The starting design is a nanobody (VHH) modelled against a DUF6894 domain-containing protein from the Rhizobium/Agrobacterium group. Its CDR1 loop lies against a helix of the target, CDR2 covers a neighbouring nonpolar patch, and CDR3 runs along a strand. All structures and outcomes here are computed predictions, and none has been checked by experiment.

Target sequence: MPRYYFHVRDAEGLSVDFEGADFASDERACDEAKQAAKEMLAERILRDELLDGTMFEVFKSAGVLVAKIPLMSVMRFKLSISQRFDGRE

Starting nanobody: EVQLLESGGGLVQPGGSLRLSCAASGFSIRFHDTSWVRQAPGKGPEWVSGIGGFFGSTYYADSVKGRFTISRDNSKNTLYLQMNSLRAEDTAVYYCAKIVVSDDDDLPKEYRGQGTLVTVSS

Structure prediction before any mutation:
Amino acid sequence: MPRYYFHVRDAEGLSVDFEGADFASDERACDEAKQAAKEMLAERILRDELLDGTMFEVFKSAGVLVAKIPLMSVMRFKLSISQRFDGRE
Amino acid sequence: EVQLLESGGGLVQPGGSLRLSCAASGFSIRFHDTSWVRQAPGKGPEWVSGIGGFFGSTYYADSVKGRFTISRDNSKNTLYLQMNSLRAEDTAVYYCAKIVVSDDDDLPKEYRGQGTLVTVSS
Repeated sequence: MPRYYFHVRDAEGLSVDFEGADFASDERACDEAKQAAKEMLAERILRDELLDGTMFEVFKSAGVLVAKIPLMSVMRFKLSISQRFDGRE
Repeated sequence: EVQLLESGGGLVQPGGSLRLSCAASGFSIRFHDTSWVRQAPGKGPEWVSGIGGFFGSTYYADSVKGRFTISRDNSKNTLYLQMNSLRAEDTAVYYCAKIVVSDDDDLPKEYRGQGTLVTVSS
């Protein structure tokens, strides 16, 4: 199974995951990163911490980038204000 | 803001034990690699032990392997170093650290606290 690495990027830089873990596919590795992103987002909300541009960067062996998963990308919400203002008849 | 506060140091006899603590704030130790680094008098910094954020695996310098144990309590956002079978050469100021690679210049950037002194002496 390929090995994947789950780095965390924020305004201070890149926190490197030196360990990694084996996953059957890119999809399974990305699912793991999405779950981690949800967990981190929840922790920041509960601790009343600033939400910034933090993201997980998923790499495959040999440094191949698989995905970038911003914390905010795992939120489910609907923005209706700019749709009504900018593009509505 | 990233803050790290080390505690638990003191004077101990050879063969003794100490447990160091590091209270972290401004980031989650659950998802960020953290480590212990020590600096003996007149010497440069020496990496001692690390714990992976994402998967929680532990790593040790050869000089401490089998004697020191790194751990963390994610609910308290606190990192620990259990030091057993202490030797005179373990005398140092111990720091917990978070290391990142800066986007701007690809240079390592280290956050650490003020440190806690461990003295191993007869």

Numbering is sequential along each chain, not by an antibody scheme. Binder Phe31, Phe54 and Phe55 supply much of the packing, while binder Val101 forms a backbone hydrogen bond with target Leu14. The site is rich in acidic target residues, including Glu12, Asp17, Glu19 and Glu39. Each candidate edits the current lead, the best binder so far.

## Candidate 1: positions 101 and 102

What happens if we change valine 101 to isoleucine and serine 102 to lysine in CDR3?

Result: Predicted affinity rises, and this becomes the current lead. Ser102 only grazes target Glu12, whereas Lys102 forms a salt bridge with it and a hydrogen bond to its backbone. Ile101 keeps the backbone bond to target Leu14. The new charge pair is the likelier cause, though the edits arrive together.

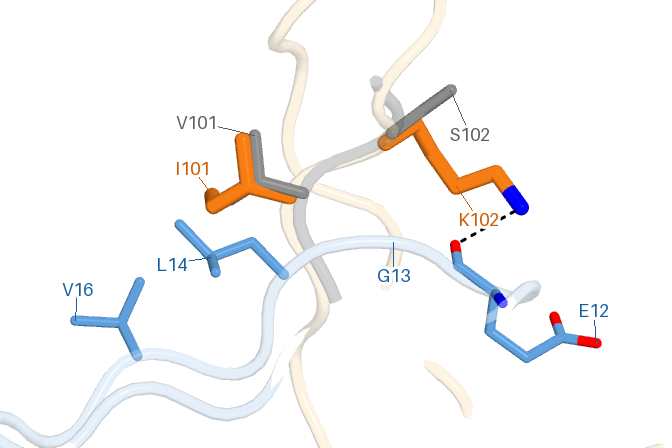
Valine 101 to isoleucine and serine 102 to lysine, with old side chains gray, new ones orange, and target Glu12, Gly13, Leu14 and Val16 blue. Here and below, any dashes link polar atoms that lie close in one sampled model; only those that persist from model to model count as bonds in the text.

## Candidate 2: positions 30 and 103

How does the binder respond to changing arginine 30 to aspartate in CDR1 and aspartate 103 to leucine in CDR3?

Result: It comes out behind in the prediction. In the current lead, Arg30 forms a salt bridge with target Glu39, and Asp103 another with target Arg9. The candidate cannot be placed reliably, so its contacts are unknown, but an aspartate facing a glutamate would plausibly be repelled.

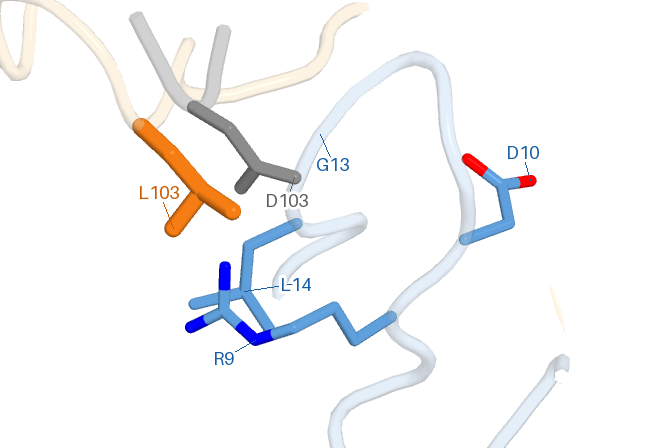
Aspartate 103 to leucine, with target Arg9, Asp10 and Leu14.

## Candidate 3: positions 55 and 100

What would you expect from phenylalanine 55 to tyrosine in CDR2, with valine 100 to isoleucine in CDR3?

Result: The modelled interface deteriorates. Phe55 rests against target Phe6, Glu19, Gly20, Ala21 and Phe23. Tyr55 hydrogen-bonds to target Glu32 but retains only Ala21 from that patch. Ile100 adds contact with target Leu14, while binder Lys102 loses its salt bridge. The gains apparently fail to repay the losses.

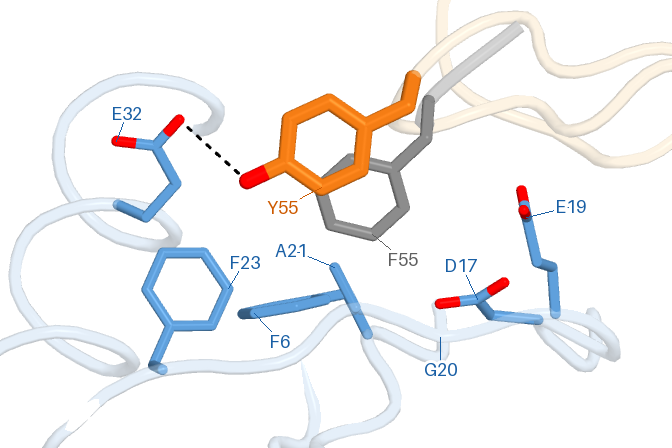
Phenylalanine 55 to tyrosine, with target Phe6, Ala21, Phe23 and Glu32.

## Candidate 4: positions 52 and 54

Within CDR2, what follows from glycine 52 to serine and phenylalanine 54 to isoleucine?

Result: The predicted effect is negative. Ile54 keeps target Phe6 and Phe56 but lets go of Glu32 and Ala36 on the target's helix. Ser52 makes little contact, and binder Phe55 and Ser57 both lose their hold on target Glu19, although binder Tyr59 picks it up. Either edit could be shifting the loop.

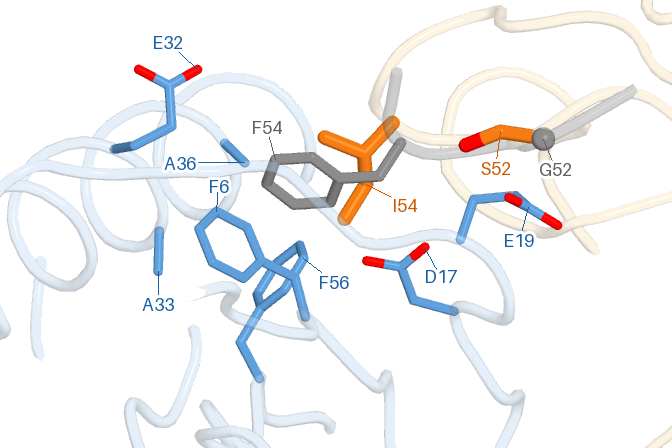
Glycine 52 to serine and phenylalanine 54 to isoleucine, with target Phe6, Asp17, Glu19 and Phe56.

## Candidate 5: positions 31 and 59

Suppose we change phenylalanine 31 to tyrosine in CDR1 and tyrosine 59 to valine in CDR2. Which way does it go?

Result: Predicted affinity falls. Tyr31 still sits against target Ala36, Met40 and Phe56, and trades packing on target Glu39 for a hydrogen bond. Position 59 hardly reaches the target either way. Elsewhere, binder Phe55 and Val100 each lose some packing. A hydroxyl must shed water to enter an interface, so its new bond may bring no net gain.

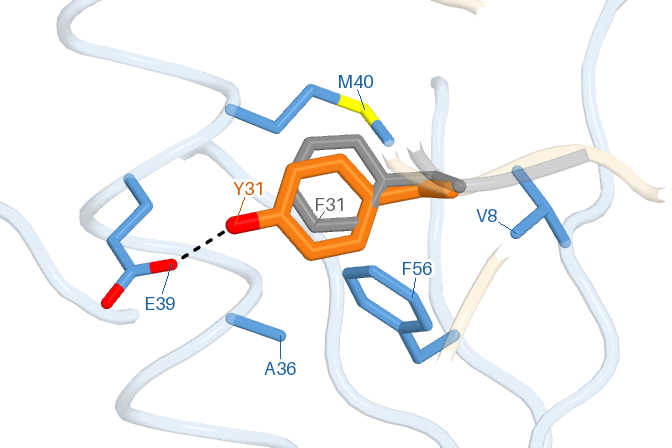
Phenylalanine 31 to tyrosine, with target Ala36, Glu39, Met40 and Phe56.

## Candidate 6: positions 56 and 111

What about glycine 56 to tyrosine in CDR2, together with tyrosine 111 to arginine in CDR3?

Result: This candidate is less likely to bind, by the model. In the current lead, Gly56 just brushes target Glu19, and Tyr111 hydrogen-bonds to target Glu12. Arginine might seem a natural partner for that glutamate, but no dependable binding position emerges, so contacts cannot tell us which edit is responsible.

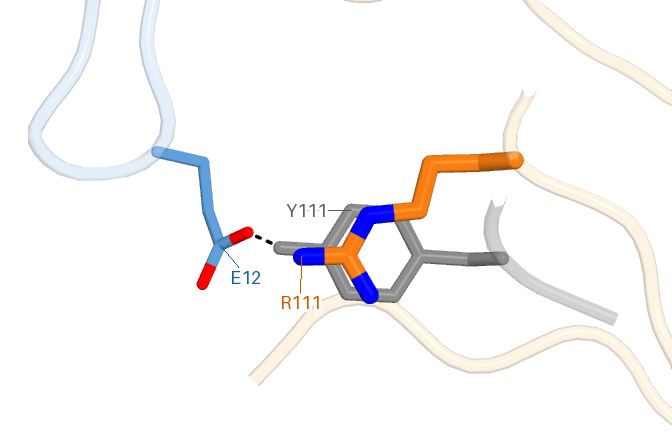
Tyrosine 111 to arginine, with target Glu12.

## Candidate 7: positions 52 and 111

Where do glycine 52 to aspartate and tyrosine 111 to valine take us?

Result: Predicted affinity falls sharply, and the model finds no convincing complex. Gly52 lies near target Glu19, so aspartate probably brings both crowding and repulsion. Valine at 111 also lacks a hydroxyl to bond with target Glu12.

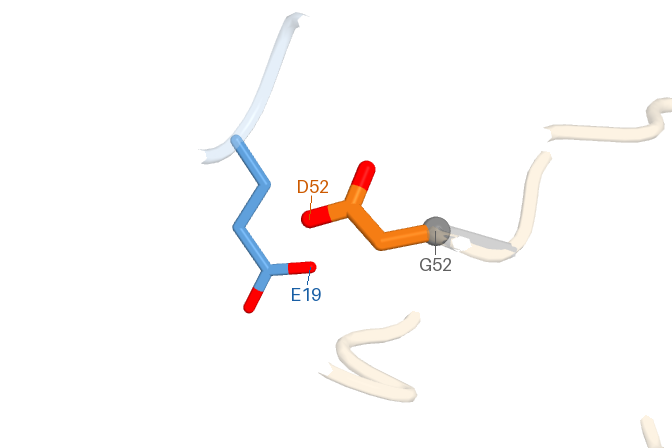
Glycine 52 to aspartate, laid onto the current lead's pose beside target Glu19.

## Candidate 8: positions 54 and 103

What if we pair phenylalanine 54 to isoleucine with aspartate 103 to alanine?

Result: The pair comes out ahead in the prediction, and both edits join the current lead. Ala103 gives up the salt bridge to target Arg9 and gains a backbone-to-backbone hydrogen bond with target Glu12, while binder Lys102 loses its bond to that backbone. Ile54 packs against target Phe6 and Phe56, as in candidate 4. The same edit thus appears in a loss and a gain, which suggests that its partner makes the difference.

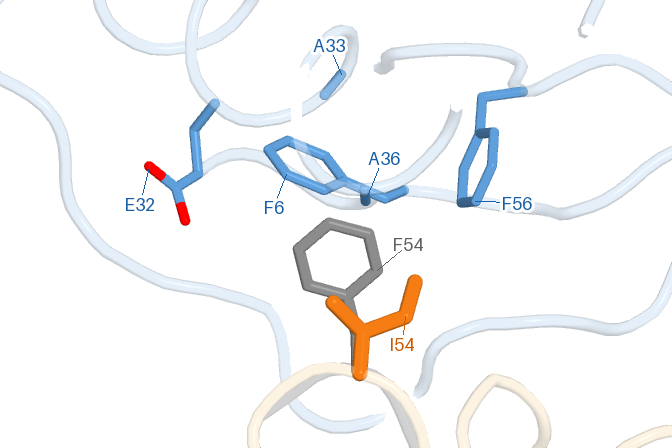
Phenylalanine 54 to isoleucine, with target Phe6, Glu32, Ala36 and Phe56.

## Candidate 9: positions 33 and 102

How would you judge aspartate 33 to glutamine in CDR1, with lysine 102 to aspartate?

Result: The modelled interface deteriorates. Gln33 removes a negative charge near target Asp17 and packs against target Phe18, but loses the hydrogen bond to that residue's backbone. Asp102 forfeits the salt bridge and scarcely meets target Glu12. Relieving one repulsion seems not to cover these costs.

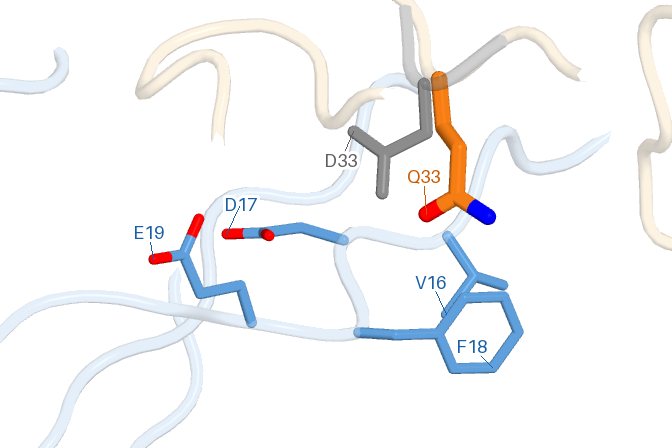
Aspartate 33 to glutamine, with target Asp17, Phe18 and Glu19.

## Candidate 10: positions 52 and 55

What do glycine 52 to tyrosine and phenylalanine 55 to tyrosine do together?

Result: The candidate is far less likely to bind, by the model, and its placement is uncertain. The current lead has Phe55 spread across the patch around target Phe6 and Phe23, and Gly52 close to target Glu19. Tyr55 still allows a defined complex in candidate 3, so suspicion falls mainly on fitting a ring at 52.

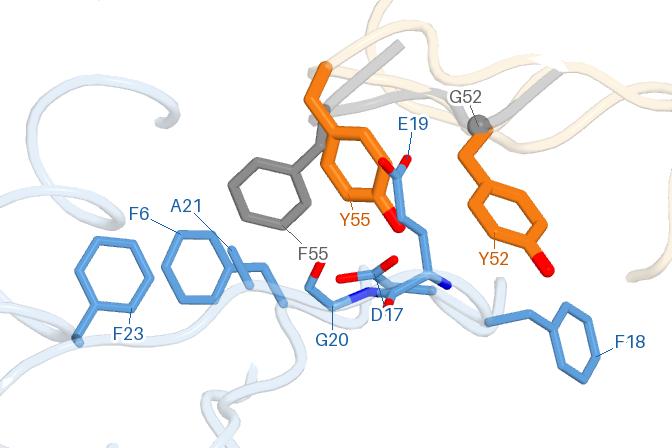
Glycine 52 to tyrosine and phenylalanine 55 to tyrosine, laid onto the current lead's pose with target Phe6, Asp17, Glu19 and Phe23.

## Candidate 11: positions 32 and 55

Take histidine 32 to tyrosine in CDR1 and phenylalanine 55 to proline. What is your guess?

Result: The modelled interface improves, giving a new current lead. Tyr32 loses histidine's hydrogen bond to target Ser15 but keeps the packing on target Val8 and Ser15 and reaches target Met40. Pro55 covers less ground than phenylalanine, holding only target Ala21 and Phe23. Binder Asp33 gains a hydrogen bond to the backbone of target Glu19, despite their like charges. Proline may stiffen the loop or let it settle closer, but its share cannot be separated from tyrosine's.

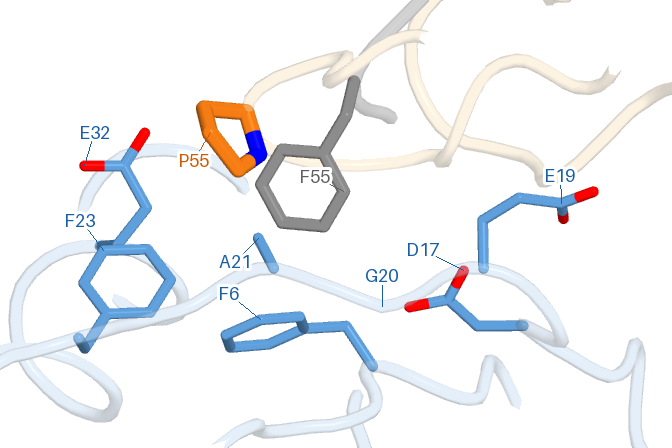
Phenylalanine 55 to proline, with target Phe6, Glu19, Ala21 and Phe23.

## Candidate 12: positions 33 and 102

What comes of aspartate 33 to asparagine and lysine 102 to serine?

Result: The predicted effect is strongly negative. Although similar in shape to aspartate, Asn33 loses the hydrogen bonds to the backbone of target Phe18 and Glu19. Ser102 cannot form the salt bridge with target Glu12, and binder Lys98 loses its bond to target Ser15. As in candidate 9, two likely anchors go at once, so neither takes sole blame.

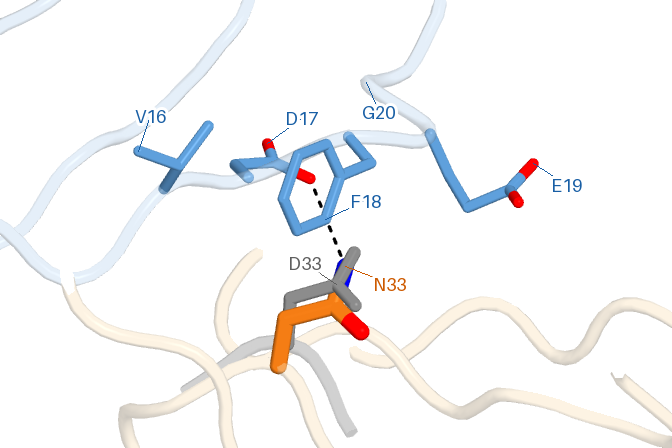
Aspartate 33 to asparagine, with target Asp17, Phe18 and Glu19.

## Candidate 13: positions 28 and 101

How does the design fare with serine 28 to lysine in CDR1 and isoleucine 101 to valine?

Result: Predicted affinity is about unchanged, and the current lead stays. Ser28 hydrogen-bonds to target Glu43, whereas Lys28 sits near the like charge of target Arg47. Val101 loses contact with target Val16 but keeps the backbone bond to target Leu14. The contacts do not explain why these losses cost so little.

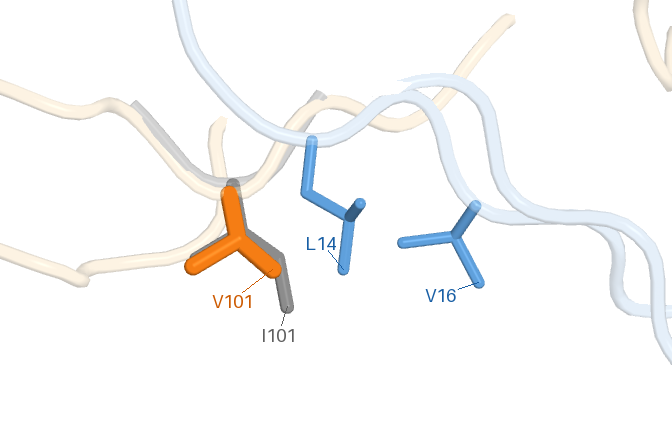
Isoleucine 101 to valine, with target Leu14 and Val16.

## Candidate 14: positions 32 and 53

What should we expect of tyrosine 32 to leucine, with glycine 53 to histidine in CDR2?

Result: It comes out far behind in the prediction, with no trustworthy arrangement on the target. Leucine may not span target Val8, Ser15 and Met40 as tyrosine does. Histidine may also find no room where glycine skims target Asp17. Either could account for the drop.

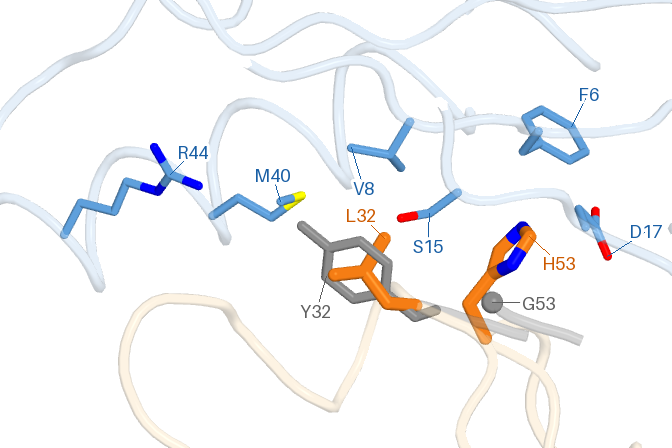
Tyrosine 32 to leucine and glycine 53 to histidine, with target Val8, Ser15, Asp17 and Met40.

## Candidate 15: positions 57 and 103

Which way do serine 57 to asparagine in CDR2 and alanine 103 to glycine move the design?

Result: Predicted affinity falls. Position 57 remains on the fringe, near target Gly20 and Ala21. Gly103 loses the backbone bond to target Glu12, and binder Tyr59 and Val100 lose some packing. Glycine has the backbone atoms for that bond, but its flexibility may keep them from staying in place.

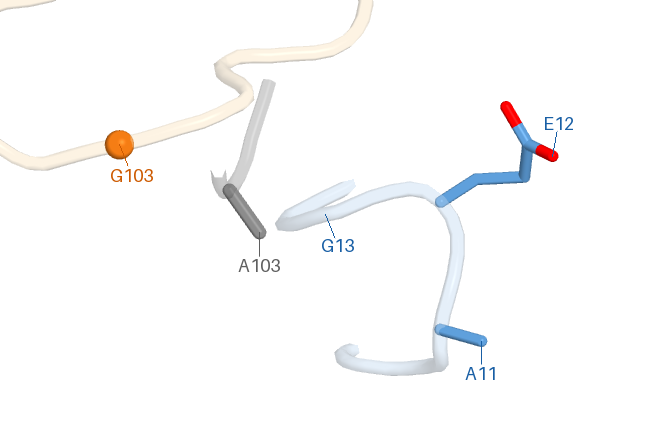
Alanine 103 to glycine, with target Ala11, Glu12 and Gly13.

## Candidate 16: positions 52 and 111

What happens with glycine 52 to arginine and tyrosine 111 to phenylalanine?

Result: By the model, binding becomes far less likely, and no reliable complex forms. Arginine would complement target Asp17 and Glu19 in charge, but probably needs more space than this position offers. Phe111 also lacks the hydroxyl for bonding to target Glu12.

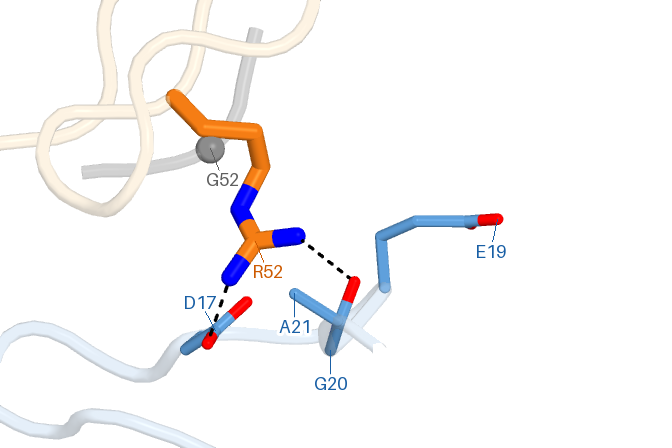
Glycine 52 to arginine, with target Asp17, Glu19, Gly20 and Ala21.

## What this target wants

The best design is candidate 11, which comes out far ahead of the start in the prediction and has a confidently modelled interface. It carries histidine 32 to tyrosine, phenylalanine 54 to isoleucine, phenylalanine 55 to proline, valine 101 to isoleucine, serine 102 to lysine and aspartate 103 to alanine.

Final nanobody: EVQLLESGGGLVQPGGSLRLSCAASGFSIRFYDTSWVRQAPGKGPEWVSGIGGIPGSTYYADSVKGRFTISRDNSKNTLYLQMNSLRAEDTAVYYCAKIVIKADDDLPKEYRGQGTLVTVSS

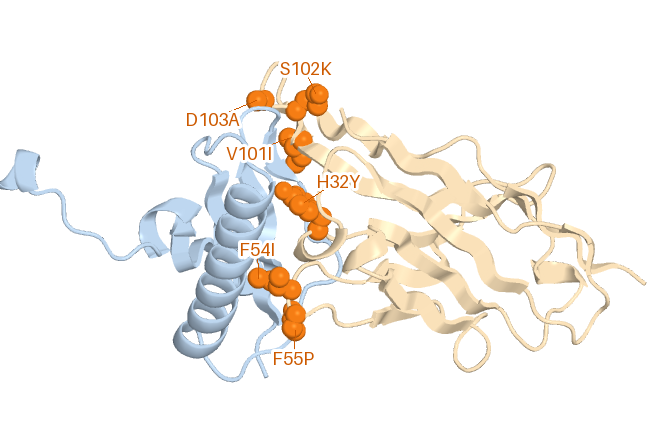
The whole final complex, with the target pale blue, the binder pale orange, and side chains that differ from the start as orange spheres.

The predictions favor a CDR3 that pairs with the target's backbone: binder Ile99, Ile101 and Ala103 bond to target Val16, Leu14 and Glu12, respectively. Either valine or isoleucine appears to serve at 101. Target Glu12 is best met by a positive side chain at binder 102 and a hydrogen-bonding tyrosine at 111.

For the nonpolar surface, they favor aromatic rings at binder 31 and 32, against target Met40 and its surroundings. Compact nonpolar residues suffice at binder 54 and 55, facing target Phe6, Phe23 and Phe56. Binder Arg30 supplies a salt bridge to target Glu39, and binder Asp33 holds the backbone of target Phe18 and Glu19 despite the acids nearby.

Because the edits come in pairs, what to avoid is an inference. The clearest warning is against replacing binder Gly52: every candidate that does so falls behind in the prediction, and far behind with anything larger than serine. The predictions also lean against bulk at binder 53 and 56, tyrosine at 31 or 55, glycine at 103, and giving up the charges at 30, 33 and 102.